Antibody design against the Rof transcriptional antiterminator

Our target is the Rof transcriptional antiterminator from Gammaproteobacteria.

Target sequence: MTDYTPIDCGLHSEYELAIMHGDMLRLEWHDESCQPHIEPVKPLDLQAHNSEEFLLVETREGEKLQIRLDRIVHKETI

Starting antibody Fv, with heavy chain (HC) and light chain (LC) each numbered sequentially: VH: QVQLLQSGAELVRPGSSVKISCKASGYDFTSRAMHWVKQRPGQGLEWIGQINPNKGNTHYNGNFRDKATLTADKSSSTAYMHLSSLTSEDSAVYFCARSEPGYSYFAYWGQGTLVTVSA VL: DIQMTQSPASLSVSVGETVTITCRASENIYGFLIWYQQKQGKSPQLLVYAASYLADGVPSRFSGSGSGTQYSLKINSLQSEDFGSYYCQHTVQLPDTFGAGTKLEIK

Every structure and outcome here is computed by comparing predicted interfaces, not measured.

We begin with two replacements, HC N52Y and HC Y103F. HC Asn52 hydrogen bonds to the backbone of the target's Glu61, while HC Tyr103 lies against the target's Pro36 and His37 and bonds to Pro36 and Glu39. The pair is expected to make little difference, so the starting design remains the current lead. HC Tyr52 now rests on the target's Glu63, and HC Phe103 keeps only Pro36. New packing may roughly offset the lost bonds.

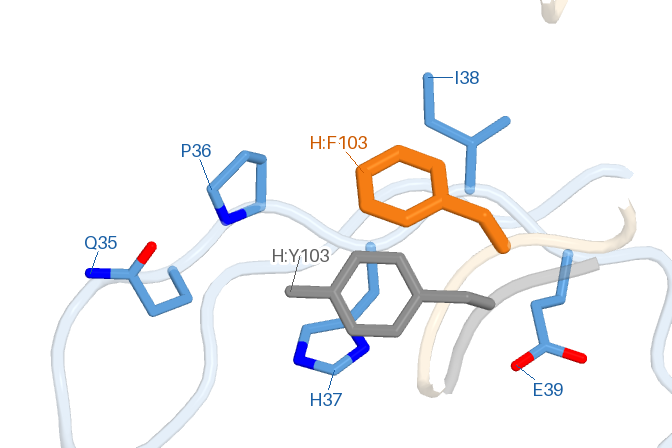
HC Y103F near the target's Pro36, His37 and Glu39, with the old side chain gray, the new one orange and target residues blue. Only one of the repeated predictions is pictured each time, with dashes for its possible hydrogen bonds; some don't hold up in repeat predictions, and the text doesn't count them.

Next come HC S104I and LC Y53N. HC Ser104 grazes the target's Ile38, Glu39, Pro40 and Arg60, and LC Tyr53 covers its Pro36 and Ile38. We expect neither help nor harm, and keep neither replacement. HC Ile104 packs against the target's Glu39, Pro40 and Arg60, but LC Asn53 has no lasting contact, so a gain on one chain may cancel a loss on the other.

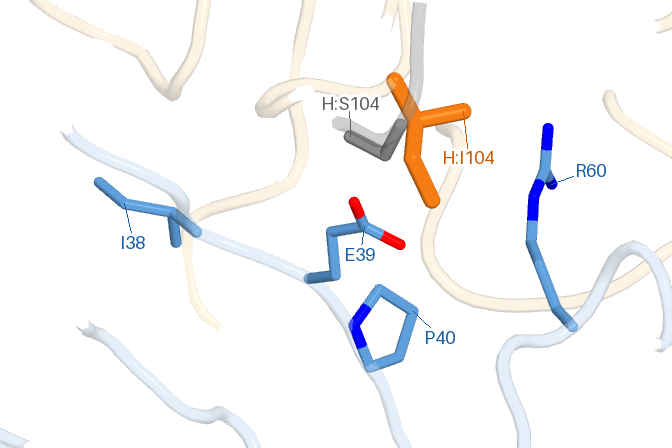
HC S104I with the target's Ile38, Glu39, Pro40 and Arg60.

Now consider HC Q50E with LC F32Y. HC Gln50 touches the target's Glu61 and bonds to its backbone. LC Phe32 sits against the target's Arg26, Ile38, Glu39 and Pro40. This round is expected to hurt badly. The complex can no longer be modelled with confidence, leaving no reliable contacts to read. An acid beside the target's Glu61 could be repelled, or the added hydroxyl could crowd a snug site.

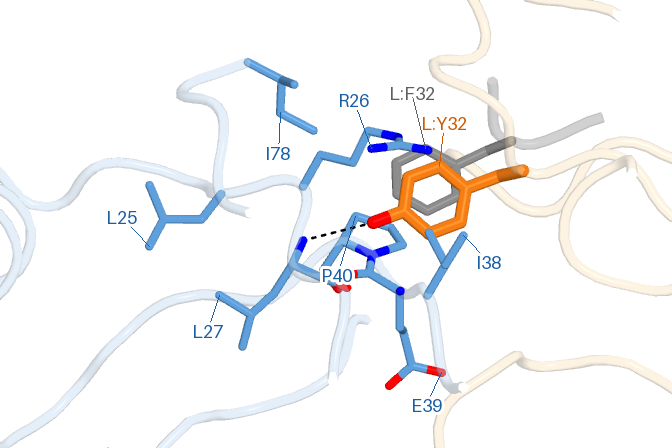
LC F32Y among the target's Arg26, Ile38, Glu39 and Pro40.

The following round pairs HC P101K with LC Y30H. HC Pro101 only brushes the target's His37 and Glu39. LC Tyr30 leans on the target's Ile78 and bonds through its own backbone to Arg26. These replacements are expected to help, and both enter the current lead. LC His30 preserves those contacts and adds a hydrogen bond to the target's Glu76, a plausible source of the gain. HC Lys101 hardly reaches the target, though its charge may suit the acidic surroundings.

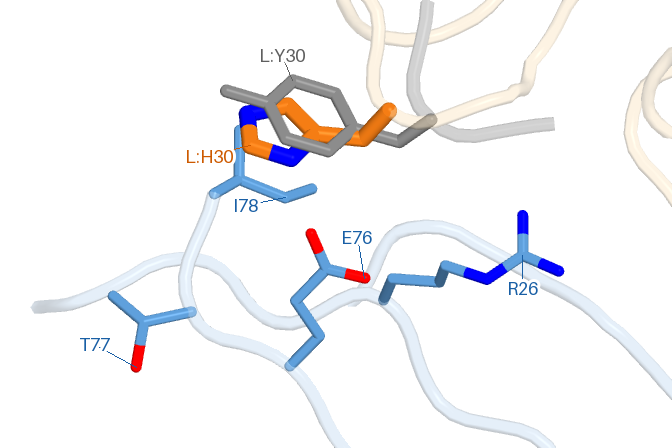
LC Y30H beside the target's Arg26, Glu76 and Ile78.

We turn to the third LC loop with L94R and D96E. Both old residues meet the target's Arg60, LC Leu94 by packing and LC Asp96 through a salt bridge. The change is expected to hurt, and we set it aside. LC Arg94 bonds to that arginine's backbone, but LC Glu96 loses steady contact. The bridge may depend on aspartate's shorter reach, and a second positive charge nearby could also interfere.

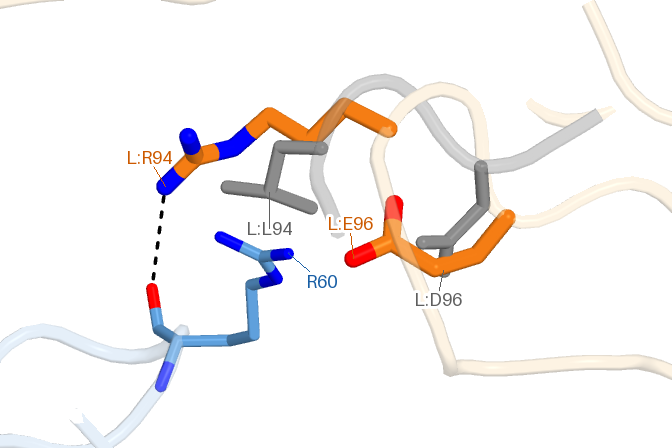
LC L94R and LC D96E at the target's Arg60.

In the third HC loop we try S99Y and S104G. HC Ser99 hydrogen bonds to the target's Glu61, and in the current lead HC Ser104 makes a backbone bond to its Arg60. Here too, the replacements are expected to hurt. HC Tyr99 bonds to the target's Arg60 and merely packs against Glu61, HC Gly104 makes little contact, and HC Gln50 lets go of Glu61. The bulky ring may disturb the polar network, while glycine may loosen the loop.

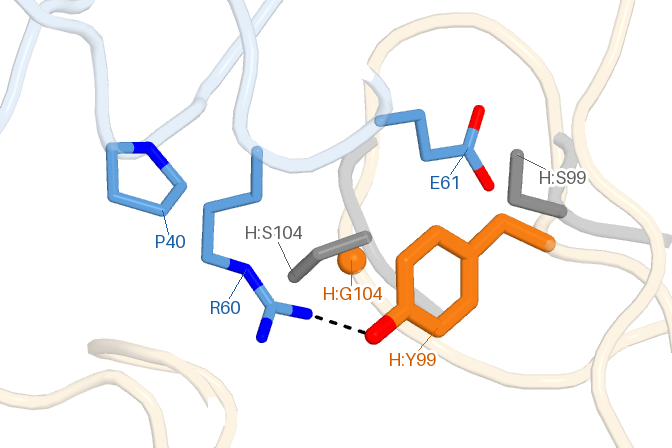
HC S104G and HC S99Y near the target's Pro40, Arg60 and Glu61.

Then we combine HC S104H with LC H30F. HC Ser104 has its backbone bond to the target's Arg60, and LC His30 engages the target's Arg26, Glu76 and Ile78. The result is expected to hurt severely. HC His104 actually gains contacts, including bonds to the target's Glu39 and Glu61. However, LC Phe30 cannot bond to the target's Glu76, and HC Arg32 loses its salt bridges to Glu61 and Glu63. The histidine's new contacts may come at its neighbors' expense.

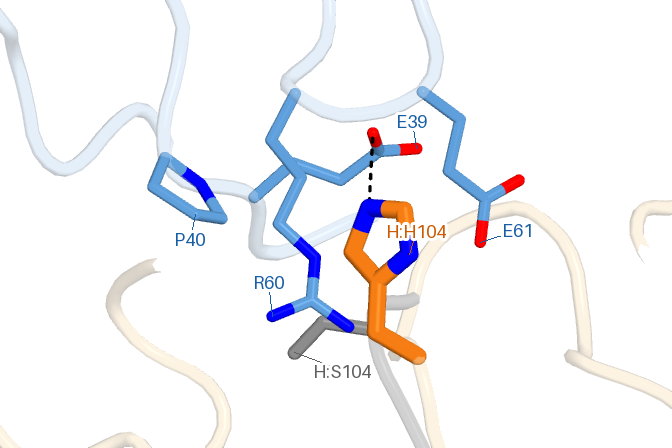
HC S104H amid the target's Glu39, Pro40, Arg60 and Glu61.

Take HC S31N together with LC D96Y. HC Ser31 skims the target's Glu63, and LC Asp96 forms the salt bridge to its Arg60. This pairing is expected to hurt and is dropped. HC Asn31 finds no steady partner, LC Tyr96 scarcely meets the arginine, and backbone bonds from HC Ser104 and LC Thr91 to it disappear. Both replacements of the aspartate lose the bridge and fare worse, which suggests that it matters.

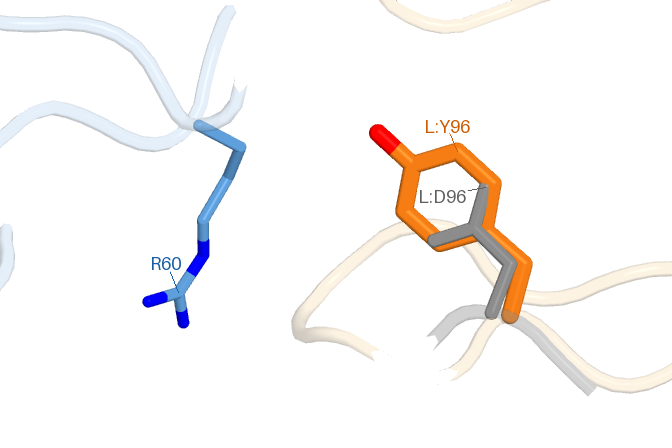
LC D96Y next to the target's Arg60.

HC Y103F returns, this time with LC Q93K. HC Tyr103 currently bonds to the backbone of the target's Pro36 and packs against His37 and Ile38, while LC Gln93 lightly touches the target's Arg60. The combination is expected to help, and it becomes the current lead. HC Phe103 spreads across all three of those strand residues, so its hydroxyl seems dispensable. LC Lys93 remains peripheral. Since the phenylalanine also appeared in a neutral round, we cannot credit it alone.

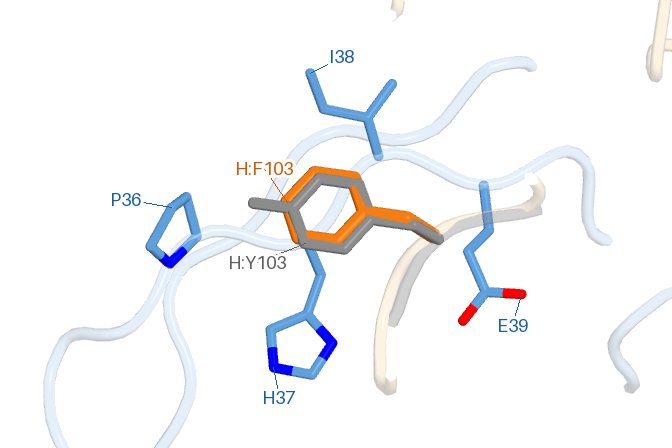
HC Y103F against the target's Pro36, His37, Ile38 and Glu39.

Our next replacements are HC R32F and HC S99L. HC Arg32 forms salt bridges with the target's Glu61 and Glu63, and HC Ser99 bonds to that same Glu61. Together they are expected to hurt, so the current lead stands. HC Phe32 has no persistent contact, and HC Leu99 offers the glutamate only packing. Removing two polar partners at once may leave this acidic patch poorly satisfied.

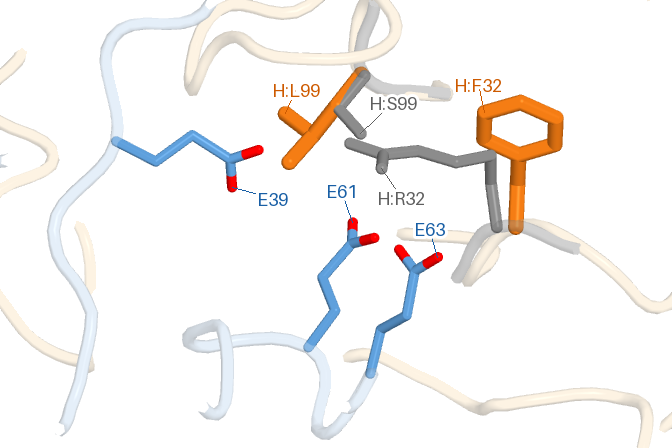
HC R32F and HC S99L with the target's Glu39, Glu61 and Glu63.

At the tip of the third HC loop we make G102I and F103H. HC Gly102 bonds backbone to backbone with the target's Ile38, and HC Phe103 covers the target's Pro36, His37 and Ile38. We expect this to hurt a great deal. HC Ile102 touches the target's Trp29 and His37 but loses the backbone pairing, and HC His103 retains just a backbone bond to Glu39. Close approach to this strand probably relies on glycine's small size, the nonpolar ring, or both.

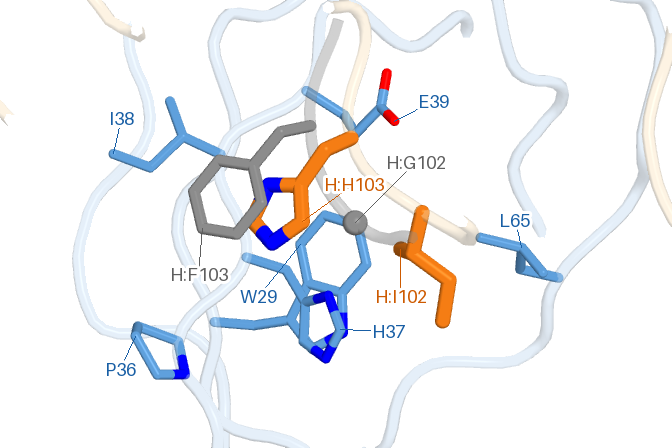
HC F103H and HC G102I near the target's Trp29, Pro36, His37, Ile38 and Glu39.

Another round joins HC S104N to LC F32W. HC Ser104 is now in faint contact with the target's Ile38 and Arg60, while LC Phe32 still nestles against its Arg26, Ile38, Glu39 and Pro40. The pair is expected to hurt greatly, and no dependable binding arrangement emerges. That has now happened with both larger rings at LC position 32, hinting at limited space, although each came with a second replacement.

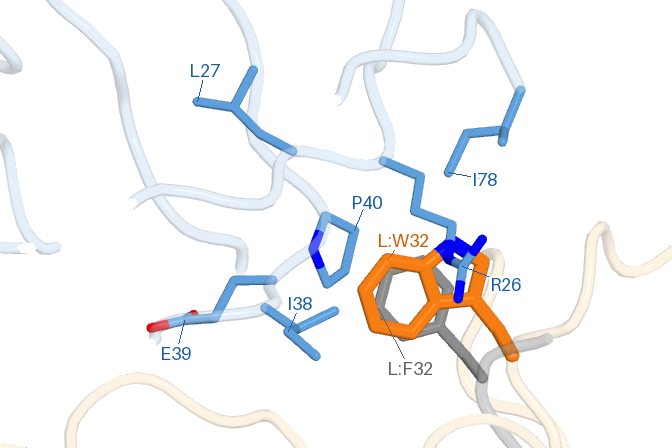
LC F32W with the target's Arg26, Ile38, Glu39 and Pro40.

We move to HC S104R and LC L94Y. Both old side chains, HC Ser104 and LC Leu94, sit at the fringe of the target's Arg60, and the serine also brushes Ile38. This one is expected to hurt. LC Tyr94 packs against that arginine and bonds to its backbone, but HC Arg104 finds no stable contact, and HC Arg32 loses both salt bridges. A long positive side chain may be hard to accommodate so near the target's own arginine.

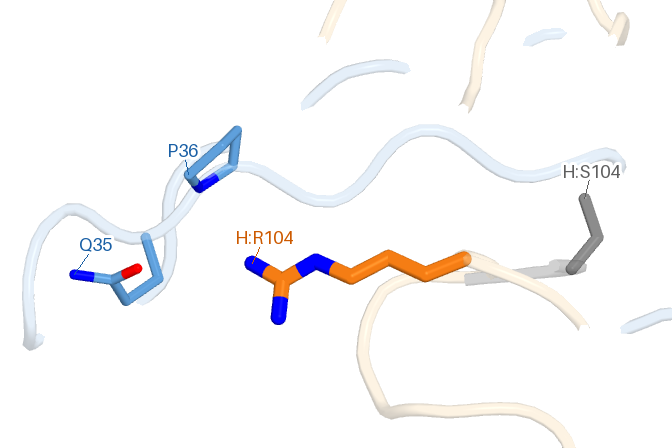
HC S104R with the target's Gln35 and Pro36, the old binder overlaid on the new pose.

At the same positions we try HC S104T and LC L94F, again starting from serine and leucine that only graze the target's Arg60. These are expected to help, and we carry both into the current lead. HC Thr104 packs against the target's Pro40 and Arg60, and LC Phe94 lies against Arg60 as well. Together they seem to enclose the arginine more closely while sparing the surrounding salt bridges.

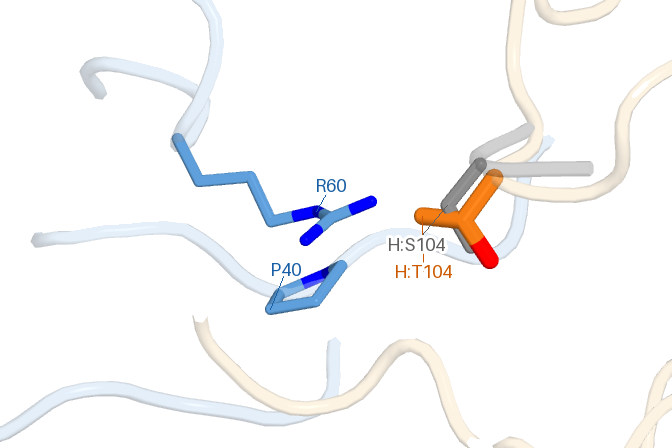
HC S104T beside the target's Pro40 and Arg60.

Now HC S99L is paired with LC Y53R. HC Ser99 still bonds to the target's Glu61, and LC Tyr53 has only glancing contact with its Glu28 and Ile38. The expected effect is about nil, and the current lead is unchanged. HC Leu99 again trades a bond for packing. LC Arg53 forms a salt bridge with the target's Glu28 and rests on Ile38, but also approaches the positive Arg26, so gains and costs may balance.

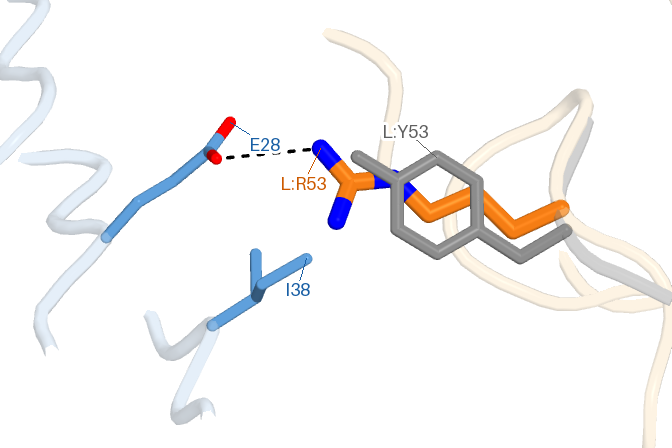
LC Y53R with the target's Glu28 and Ile38.

On the light chain we next make F32V and T91I. LC Phe32 spans the target's Arg26, Ile38, Glu39 and Pro40, whereas LC Thr91 just skirts its Pro40 and Arg60. The round is expected to hurt substantially. LC Val32 reaches only the target's Arg26 and Pro40, LC Ile91 adds nothing evident, and HC Gly102 loses its backbone pairing. Valine probably underfills a site that phenylalanine fits well.

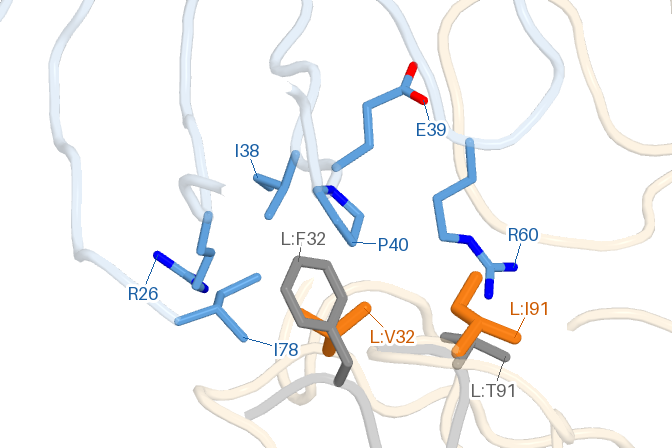
LC F32V and LC T91I near the target's Arg26, Ile38, Glu39, Pro40 and Arg60.

We also test HC R32F alongside LC Y53R. HC Arg32 bridges to the target's Glu61 and Glu63, and LC Tyr53 sits loosely by its Glu28 and Ile38. No appreciable help or harm is expected, and neither is kept. HC Phe32 loses contact, while LC Arg53 again pairs with the target's Glu28 and packs against Ile38. The new salt bridge may compensate for the lost ones, or those may be less essential than they look.

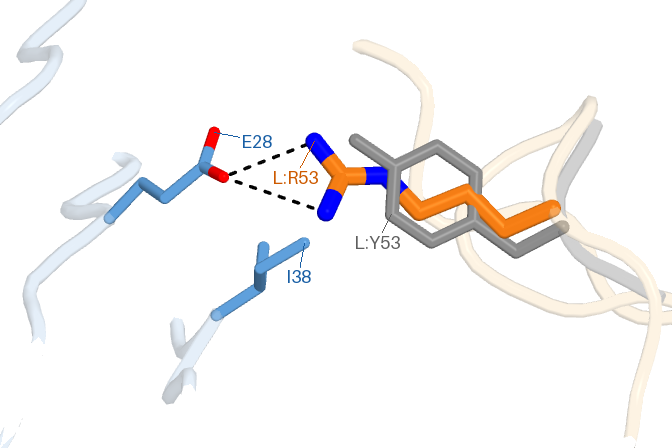
LC Y53R alongside the target's Glu28 and Ile38.

The best design overall therefore carries HC P101K, Y103F and S104T, with LC Y30H, Q93K and L94F. It is predicted to bind far better than the start, with a confidently modelled interface.

Final sequences: VH: QVQLLQSGAELVRPGSSVKISCKASGYDFTSRAMHWVKQRPGQGLEWIGQINPNKGNTHYNGNFRDKATLTADKSSSTAYMHLSSLTSEDSAVYFCARSEKGFTYFAYWGQGTLVTVSA VL: DIQMTQSPASLSVSVGETVTITCRASENIHGFLIWYQQKQGKSPQLLVYAASYLADGVPSRFSGSGSGTQYSLKINSLQSEDFGSYYCQHTVKFPDTFGAGTKLEIK

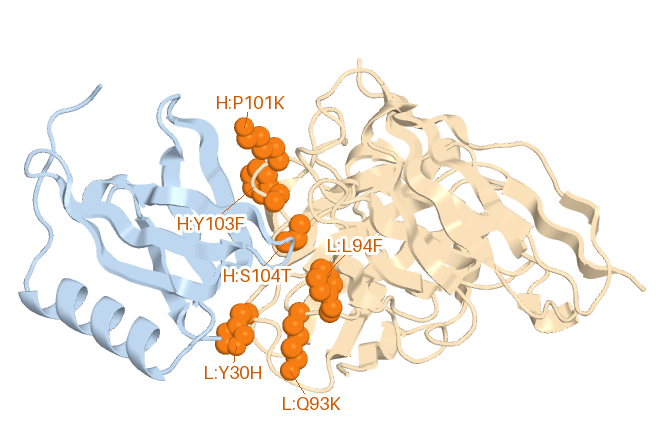
The whole final complex, with the target pale blue, the binder pale orange and side chains that differ from the start as orange spheres.

So what does this target want? Because the replacements came in pairs, each preference is an inference. Around the target's Arg60, the predictions favor aspartate at LC 96 for the salt bridge, phenylalanine at LC 94, and compact, branched threonine at HC 104. For its acidic Glu61 and Glu63, they favor polar partners: HC Arg32, His35, Asn52 and Ser99.

Along the target's strand from Pro36 to Pro40, they favor glycine at HC 102 for backbone pairing, a nonpolar ring at HC 103, and phenylalanine at LC 32. At the edge, histidine at LC 30 can bond to the target's Glu76 while touching Ile78. The lysines at HC 101 and LC 93 accompany gains that their own contacts do not explain.

The predictions argue against resizing LC Phe32, replacing LC Asp96, adding bulk at HC 102, or putting histidine, asparagine, arginine or glycine at HC 104. They also caution against adding an acid beside the target's Glu61 or removing two of its polar partners together. New contacts seem most useful when the existing network survives them.